Engineer: What is the target?

Analyst: A SAV-6107-like HEPN domain-containing protein from Nocardiopsis, possibly just one domain of it.

Engineer: The target sequence is: MLRVNAPTPFESGTRHRLPQRTASKYHSRQSLRSGSGPSADDLVAEIQWVLDNPGRPAHATRTLARADLLFSELDRLVVSGGFLPSTWRASSHPIEARVRHGIAHEYATQCYDAVSEELRETGGVVVAWRALRAAARAWERLDRALTERAPLPEPWNRE

The starting design, a 64-residue minibinder, is: MEEEESSEEKKEEKKELLKKFKKEFKKEVRKALASGGKGGIEKIKELLEIFNEMLEWLKEDLKN

This is the structural model for those sequences.
């Protein structure tokens, strides 16, 4: 247990669909897409922690690169069809709510784009520190939207 | 005297960090001015906020 904010998902003893899937099986044959790496829940927790605790501004470029790596791993896991983080409950909307669904989808996509763009910023420590602040704000918006059941952003949309 | 030597090392470290922050800040301000327009002004405002944050961090580091 590294730190603080919340226990790991596994401490509750409650079974989530992620821990009980083929990830526990020896995967030499099927080559699990995310079986040997951190789960989506692990990645969300680590991204949140890094963005909440960016550390020293003198190390901002290293910290930004770490956050970018973590987000890229999450992105790859979700794009490849892996399980979503347990807190993100994508919703189906009734037909009469299609306009609100489209607006929420666009918003989630804009948040995703903002996180991705800021985390990939290049430059010195001032640029990196600014990017970390902006990414933290965009990540908070994205995480909140998906936690509150907004449609997935476009890159993660299975439709 | 021993305190003074330790304090002198902290002053040199702080001076080097401040120099690094100022150099990078000036570079980014010049880029924002070169791009011009309303976007440049908003960028400079943001850069000032960021620079102030970095200075506050340095000030807190001094307390230790």
């Amino acid at each position: 247990m590294l730190r603080v904010n919340a226990p790991t998902p596994f401490e509750s003893g409650t079974r989530h669909r992620l821990p009980q899937r083929t990830a526990s099986k020896y995967h030499s044959r099927q080559s699990l897409r995310s079986g040997s790496g951190p789960s989506a829940d692990d990645l969300v927790a680590e991204i949140q922690w890094v963005l909440d605790n960016p550390g020293r501004p003198a190390h901002a470029t290293r910290t930004l690169a770490r956050a970018d790596l973590l987000f890229s791993e999450l992105d790859r896991l979700v794009v490849s069809g892996g399980f979503l983080p347990s807190t993100w409950r994508a919703s189906s909307h009734p037909i009469e709510a299609r306009v609100r669904h489209g607006i929420a989808h666009e918003y989630a996509t804009q948040c995703y784009d903002a996180v991705s763009e800021e985390l990939r910023e290049t430059g010195g420590v001032v640029v990196a520190w600014r990017a970390l602040r902006a990414a933290a704000r965009a990540w908070e918006r994205l995480d909140r939207a998906l936690t509150e059941r907004a449609p997935l952003p476009e890159p993660w949309n299975r439709e | 005297m021993e305190e003074e030597e330790s304090s002198e090392e902290k002053k040199e470290e702080k001076k080097e960090l401040l120099k690094k922050f100022k150099k990078e800040f000036k570079k980014e301000v010049r880029k924002a001015l070169a791009s011009g327009g309303k976007g440049g002004i908003e960028k400079i405002k943001e850069l000032l906020e960021i620079f102030n944050e970095m200075l506050e961090w340095l000030k807190e580091d001094l307390k230790n």

Where is the site?

Analyst: Two binder helices meet a target helix carrying Val125, Val126, Val127, Trp129, Arg130 and Arg133, along with Gly124 just before it and a loop spanning Arg56 to Ala58. All structures and changes in binding here are computed, not measured.

Engineer: The mutations are all in the binder. Give me a call on Glu24Ile/Glu46Asp/Ile50Val. Glu24 rests on target Gly124 to Val126, Glu46 pairs with Arg130, and Ile50 touches Trp129, Arg130 and Arg133.

Analyst: Cut; predicted binding worsens. The variant has no reliable placement, so its contacts are unknown. Shortening two side chains that reach Arg130 may contribute.

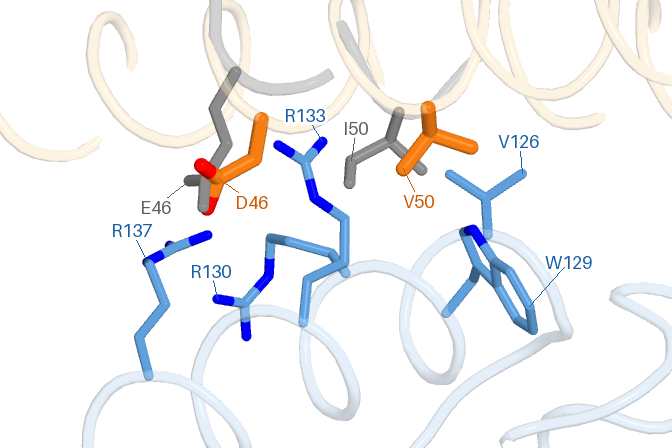
Ile50Val and Glu46Asp near target Trp129, Arg130 and Arg133, with old side chains gray, new ones orange and target residues blue. Throughout, dashed lines are the polar contacts of just the one model drawn; the text goes by what most predictions agree on, which may be fewer bonds.

Engineer: If we make Glu28Asp/Glu49Asp, do we lose affinity? Glu28 lies against target Val127, and Glu49 grazes Arg133.

Analyst: Yes, predicted affinity falls sharply, and the binding mode is uncertain. Both charges survive, so shorter reach or aspartate's poorer fit in helices may be responsible.

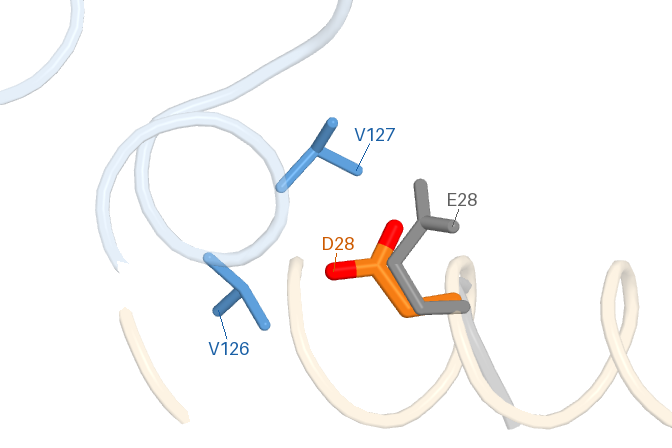
Glu28Asp beside target Val126 and Val127.

Engineer: Does Lys43Gln/Ile50Tyr make a better or worse binder? Lys43 sits near the like-charged target Arg130, which Ile50 also touches.

Analyst: A worse one, as modelled, with no dependable pose. Removing a repulsion ought to help, so the bulky tyrosine is my suspect, though neither mutation is isolated.

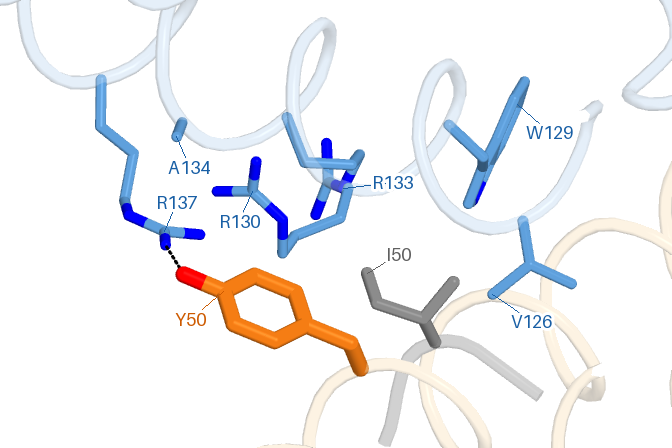
Ile50Tyr among target Trp129, Arg130 and Arg133.

Engineer: Keep or cut Phe21Trp/Glu24Arg/Ile50Phe? Phe21 covers target Pro57, Ala58 and Val125, Glu24 meets the helix's start, and Ile50 lies by Trp129.

Analyst: Cut; predicted binding worsens greatly, and the docking is unresolved. Three larger side chains may crowd the interface, and arginine adds positive charge against an arginine-rich site.

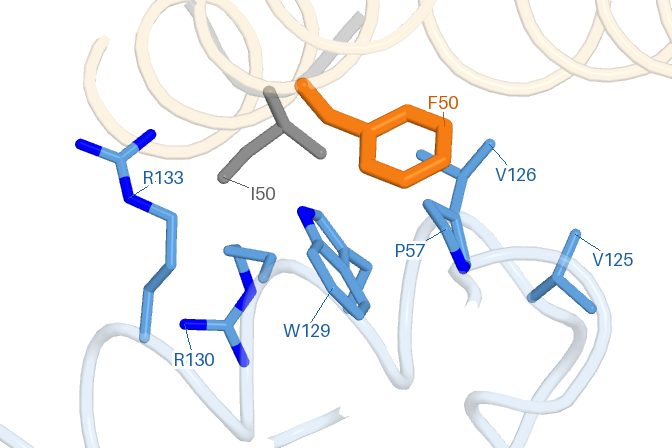
Ile50Phe near target Trp129, Arg130 and Arg133.

Engineer: Do we lose affinity with Glu49Tyr/Ile50Phe? Both original residues reach target Arg133, Glu49 only lightly.

Analyst: Yes, the prediction has it falling, with no trustworthy contacts. Rings can stack on arginine, but these may lack room, and a nearby negative charge disappears.

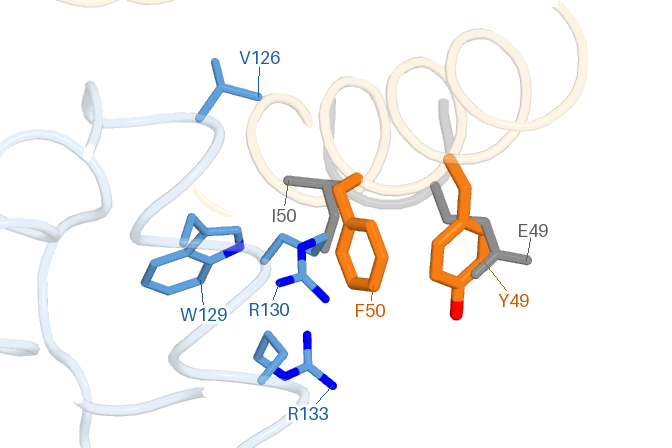
Ile50Phe and Glu49Tyr near target Trp129 and Arg133.

Engineer: Is Glu53Asp better or worse? Glu53 hydrogen-bonds to target Trp129 and forms a salt bridge with Arg133.

Analyst: Worse, by prediction, and the pose is unsettled. In this parent sequence, the shorter acid may struggle to reach both partners.

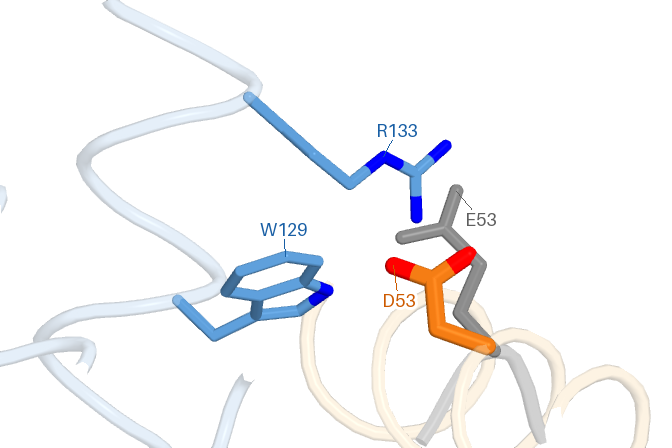
Glu53Asp beside target Trp129 and Arg133.

Engineer: What is your call on Lys20Asp? Lys20 leans on target Val125.

Analyst: Cut; computed binding worsens, leaving no clear placement. Aspartate lacks lysine's long hydrocarbon stem and might also unsettle the binder's helix.

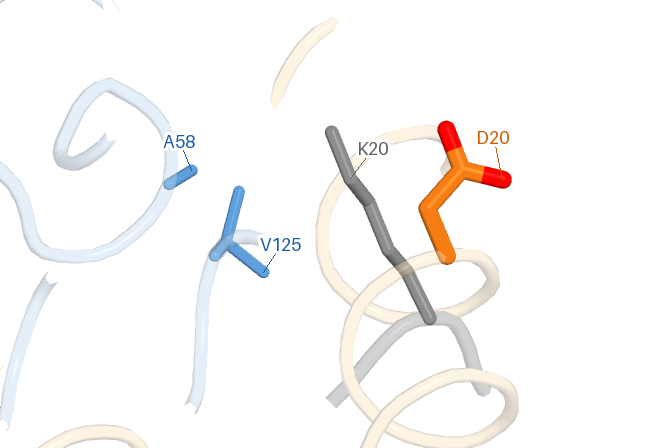
Lys20Asp near target Ala58 and Val125.

Engineer: Does Phe21Lys cost affinity? The ring lies across target Pro57, Ala58 and Val125.

Analyst: Yes, a great deal in the prediction, with no credible pose. A flexible, charged chain is probably a poor substitute for a ring on this nonpolar patch.

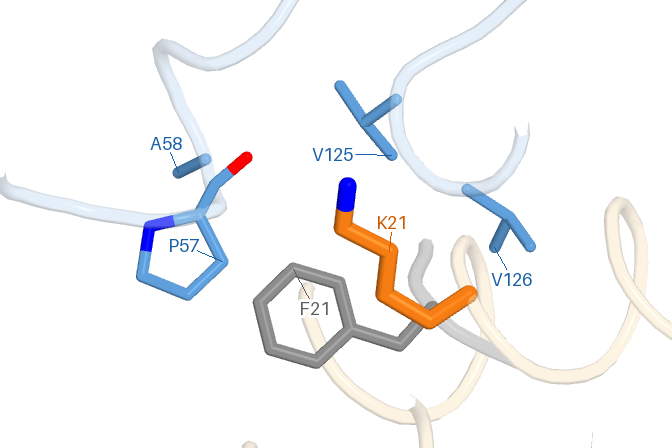
Phe21Lys beside target Pro57, Ala58 and Val125.

Engineer: How do you assess Glu53Leu/Asp61Tyr? Glu53 engages target Trp129 and Arg133, while Asp61 brushes Arg56.

Analyst: A much worse binder is predicted, its position uncertain. Leucine can form neither of Glu53's polar bonds, and both mutations remove acids near arginines.

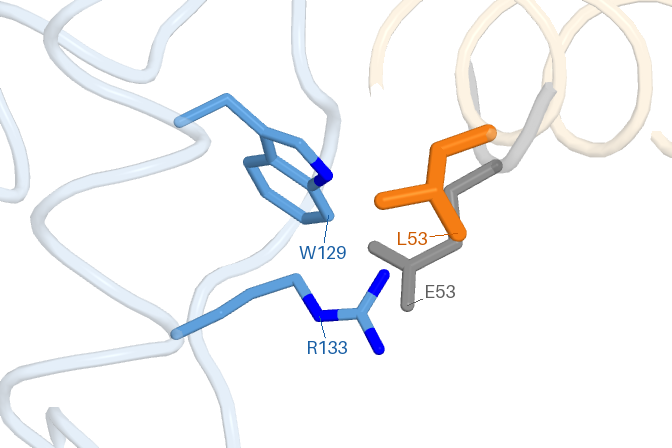
Glu53Leu beside target Trp129 and Arg133.

Engineer: Keep or cut Glu49Tyr/Trp57Glu? Glu49 skims target Arg133, and Trp57 rests on Arg56 and Pro57.

Analyst: Cut; modelled binding worsens. Without a reliable pose, I cannot separate the lost charge at 49 from the changed loop contact at 57.

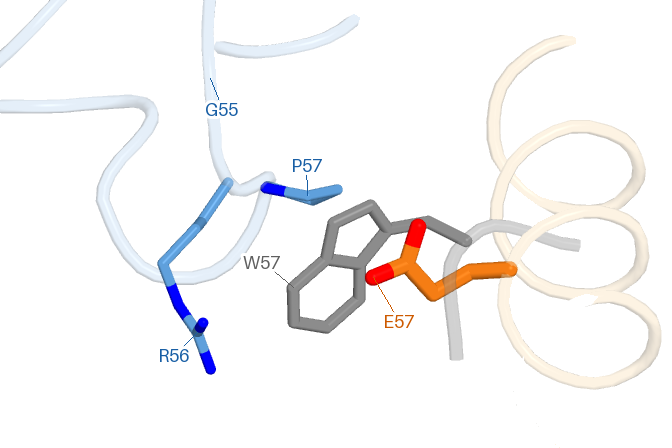
Trp57Glu beside target Gly55, Arg56 and Pro57.

Engineer: If we make Glu46Lys/Ile50Leu/Glu53Ile, does affinity drop? The acids pair with target Arg130 and Arg133, with Ile50 between them.

Analyst: Yes, steeply by prediction, and no placement is convincing. Both salt bridges become impossible, and lysine would probably repel Arg130.

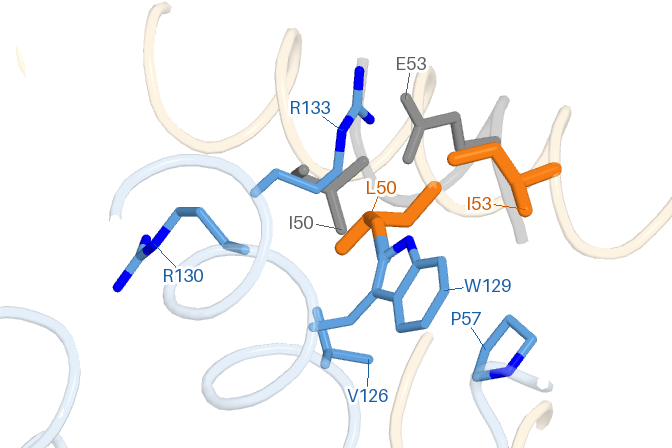
Ile50Leu and Glu53Ile near target Trp129, Arg130 and Arg133.

Engineer: Better or worse with Leu17Met/Glu53Ser? Leu17 touches target Ala58, and Glu53 links Trp129 and Arg133.

Analyst: Predicted to be worse, with unclear contacts. Serine cannot form the salt bridge, which may explain it, although methionine could contribute.

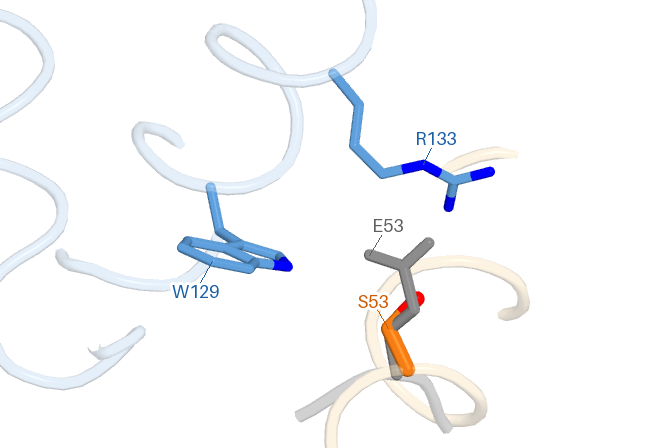
Glu53Ser beside target Trp129 and Arg133.

Engineer: Your call on Phe25Ile/Glu49Arg/Met54Phe? Phe25 and Glu49 lightly touch target Val126 and Arg133 respectively, while Met54 nestles among Pro57, Val125, Val126 and Trp129.

Analyst: Cut; predicted binding worsens greatly, with no settled pose. Arginine may repel Arg133, and a rigid ring may overfill methionine's niche.

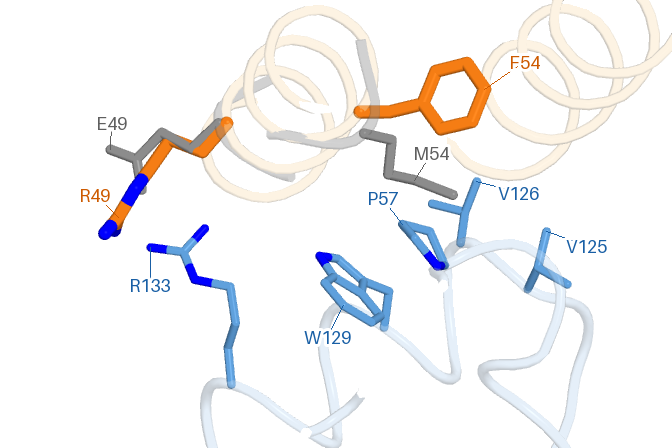
Met54Phe and Glu49Arg near target Pro57, Val126, Trp129 and Arg133.

Engineer: Do we lose affinity with Phe21Tyr? Phe21 contacts target Pro57, Ala58 and Val125.

Analyst: No, a large gain is predicted, and this becomes the parent sequence. Tyr21 stays against Val125 and hydrogen-bonds to the backbone of Ala58. Binder Glu53 also settles against Trp129, and Trp57 against Gly55. The hydroxyl probably anchors the loop while the ring preserves nonpolar contact.

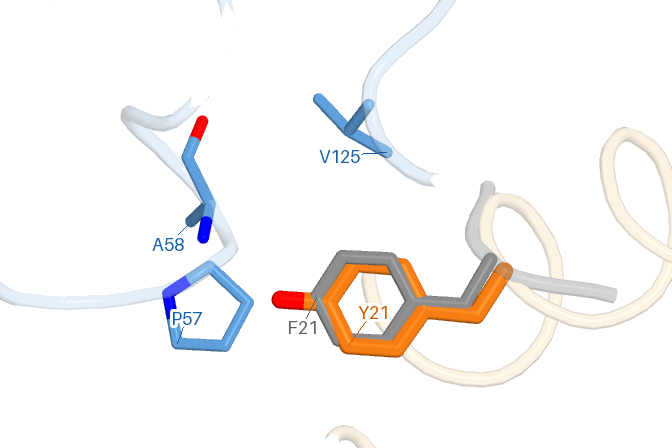
Phe21Tyr beside target Pro57, Ala58 and Val125.

Engineer: Is Ile50Ala/Glu53Asp better or worse? Ile50 now touches target Trp129 and Arg130, and Glu53 still bonds to Trp129 and Arg133.

Analyst: Better, as predicted, so both mutations join the parent sequence. Ala50 keeps both contacts, and Asp53 retains the hydrogen bond and salt bridge. Binder Glu24 gains backbone hydrogen bonds to Gly124 and Val127, although Lys20 leaves Val125 and Glu46 nears the like-charged target Glu118. Glu53Asp alone fared worse earlier, so context matters: alanine may let the helices approach closely enough for aspartate, or Tyr21 may steady the pose.

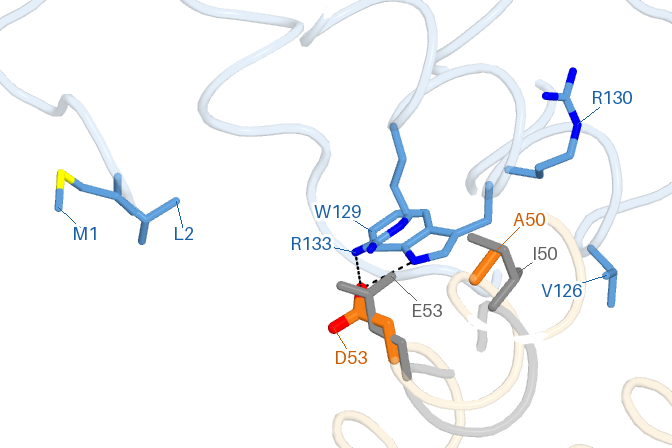
Glu53Asp and Ile50Ala near target Trp129, Arg130 and Arg133.

Engineer: Keep or cut Glu24Arg/Glu46Ile? Glu24 hydrogen-bonds to the target backbone from Gly124 to Val127, and Glu46 pairs with Arg130 and Arg137.

Analyst: Cut; computed binding worsens greatly, and the pose is unreliable. An acid suits the exposed backbone NH groups at a helix's start, and arginine cannot accept those bonds. Isoleucine also forfeits the salt bridges, so either could be responsible.

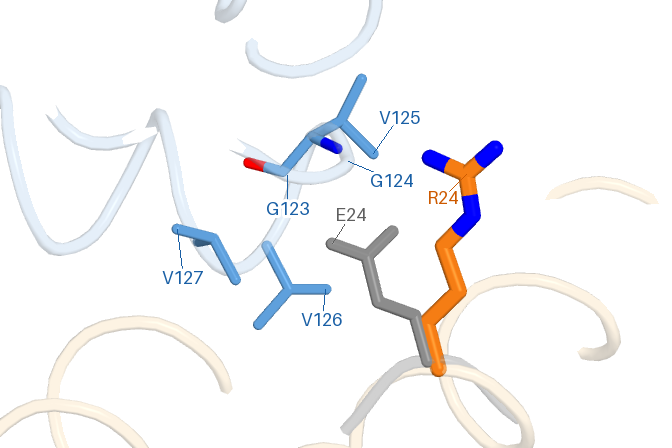
Glu24Arg beside target Gly123 to Val127.

Engineer: Does Ser7Leu/Met54Ile/Trp57Ser cost affinity? Ser7 has no steady target contact, Met54 touches Pro57, Val125, Val126 and Trp129, and Trp57 covers Gly55 to Pro57 plus Trp129.

Analyst: No, predicted affinity rises, and all three are kept. Leu7 still has no steady contact, Ile54 keeps its partners except Trp129, and Ser57 touches only Pro57. Elsewhere, binder Phe25 meets Val126, Glu49 forms a salt bridge with Arg133, and Asp53 lies against Trp129. Less bulk may let the binder seat better, but no single mutation can take the credit.

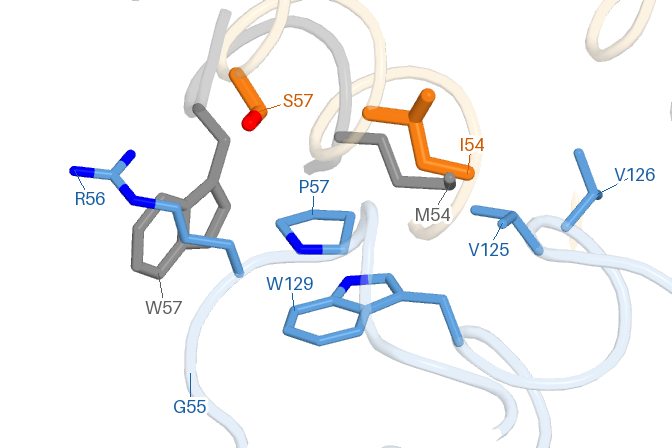
Met54Ile and Trp57Ser near target Pro57, Val125, Val126 and Trp129.

Engineer: Which design is best overall?

Analyst: That last one, carrying Ser7Leu/Phe21Tyr/Ile50Ala/Glu53Asp/Met54Ile/Trp57Ser. It is predicted to bind far better than the start, with a confidently modelled interface.

Its sequence is: MEEEESLEEKKEEKKELLKKYKKEFKKEVRKALASGGKGGIEKIKELLEAFNDILESLKEDLKN

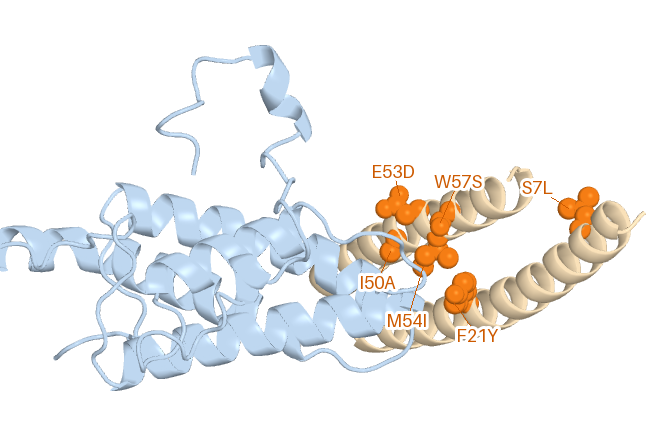
The final complex, with the target pale blue, the binder pale orange and side chains that differ from the start as orange spheres.

Engineer: What does this target want from a binder?

Analyst: The predictions favor nonpolar cover for target Pro57, Val125 and Val126, supplied by binder Tyr21, Phe25 and Ile54. Tyrosine at 21 is the one gain traced to a single mutation, though its Ala58 hydrogen bond is not evident in the final model.

They also favor well-placed acids: Glu24 capping the target helix, Glu46 facing Arg130 and Arg137, Glu49 and Asp53 facing Arg133, and Asp61 facing Arg56. Asp53 also hydrogen-bonds to Trp129. Small residues fit at 50 and 57, although these gains come only in combinations.

The things to avoid are lysine at 21, aspartate at 20 and, judging from combined mutations, rings at 50 or 54 and neutral or positive replacements for the interface acids. Shortening an acid appears to pay only when its surroundings suit the shorter reach.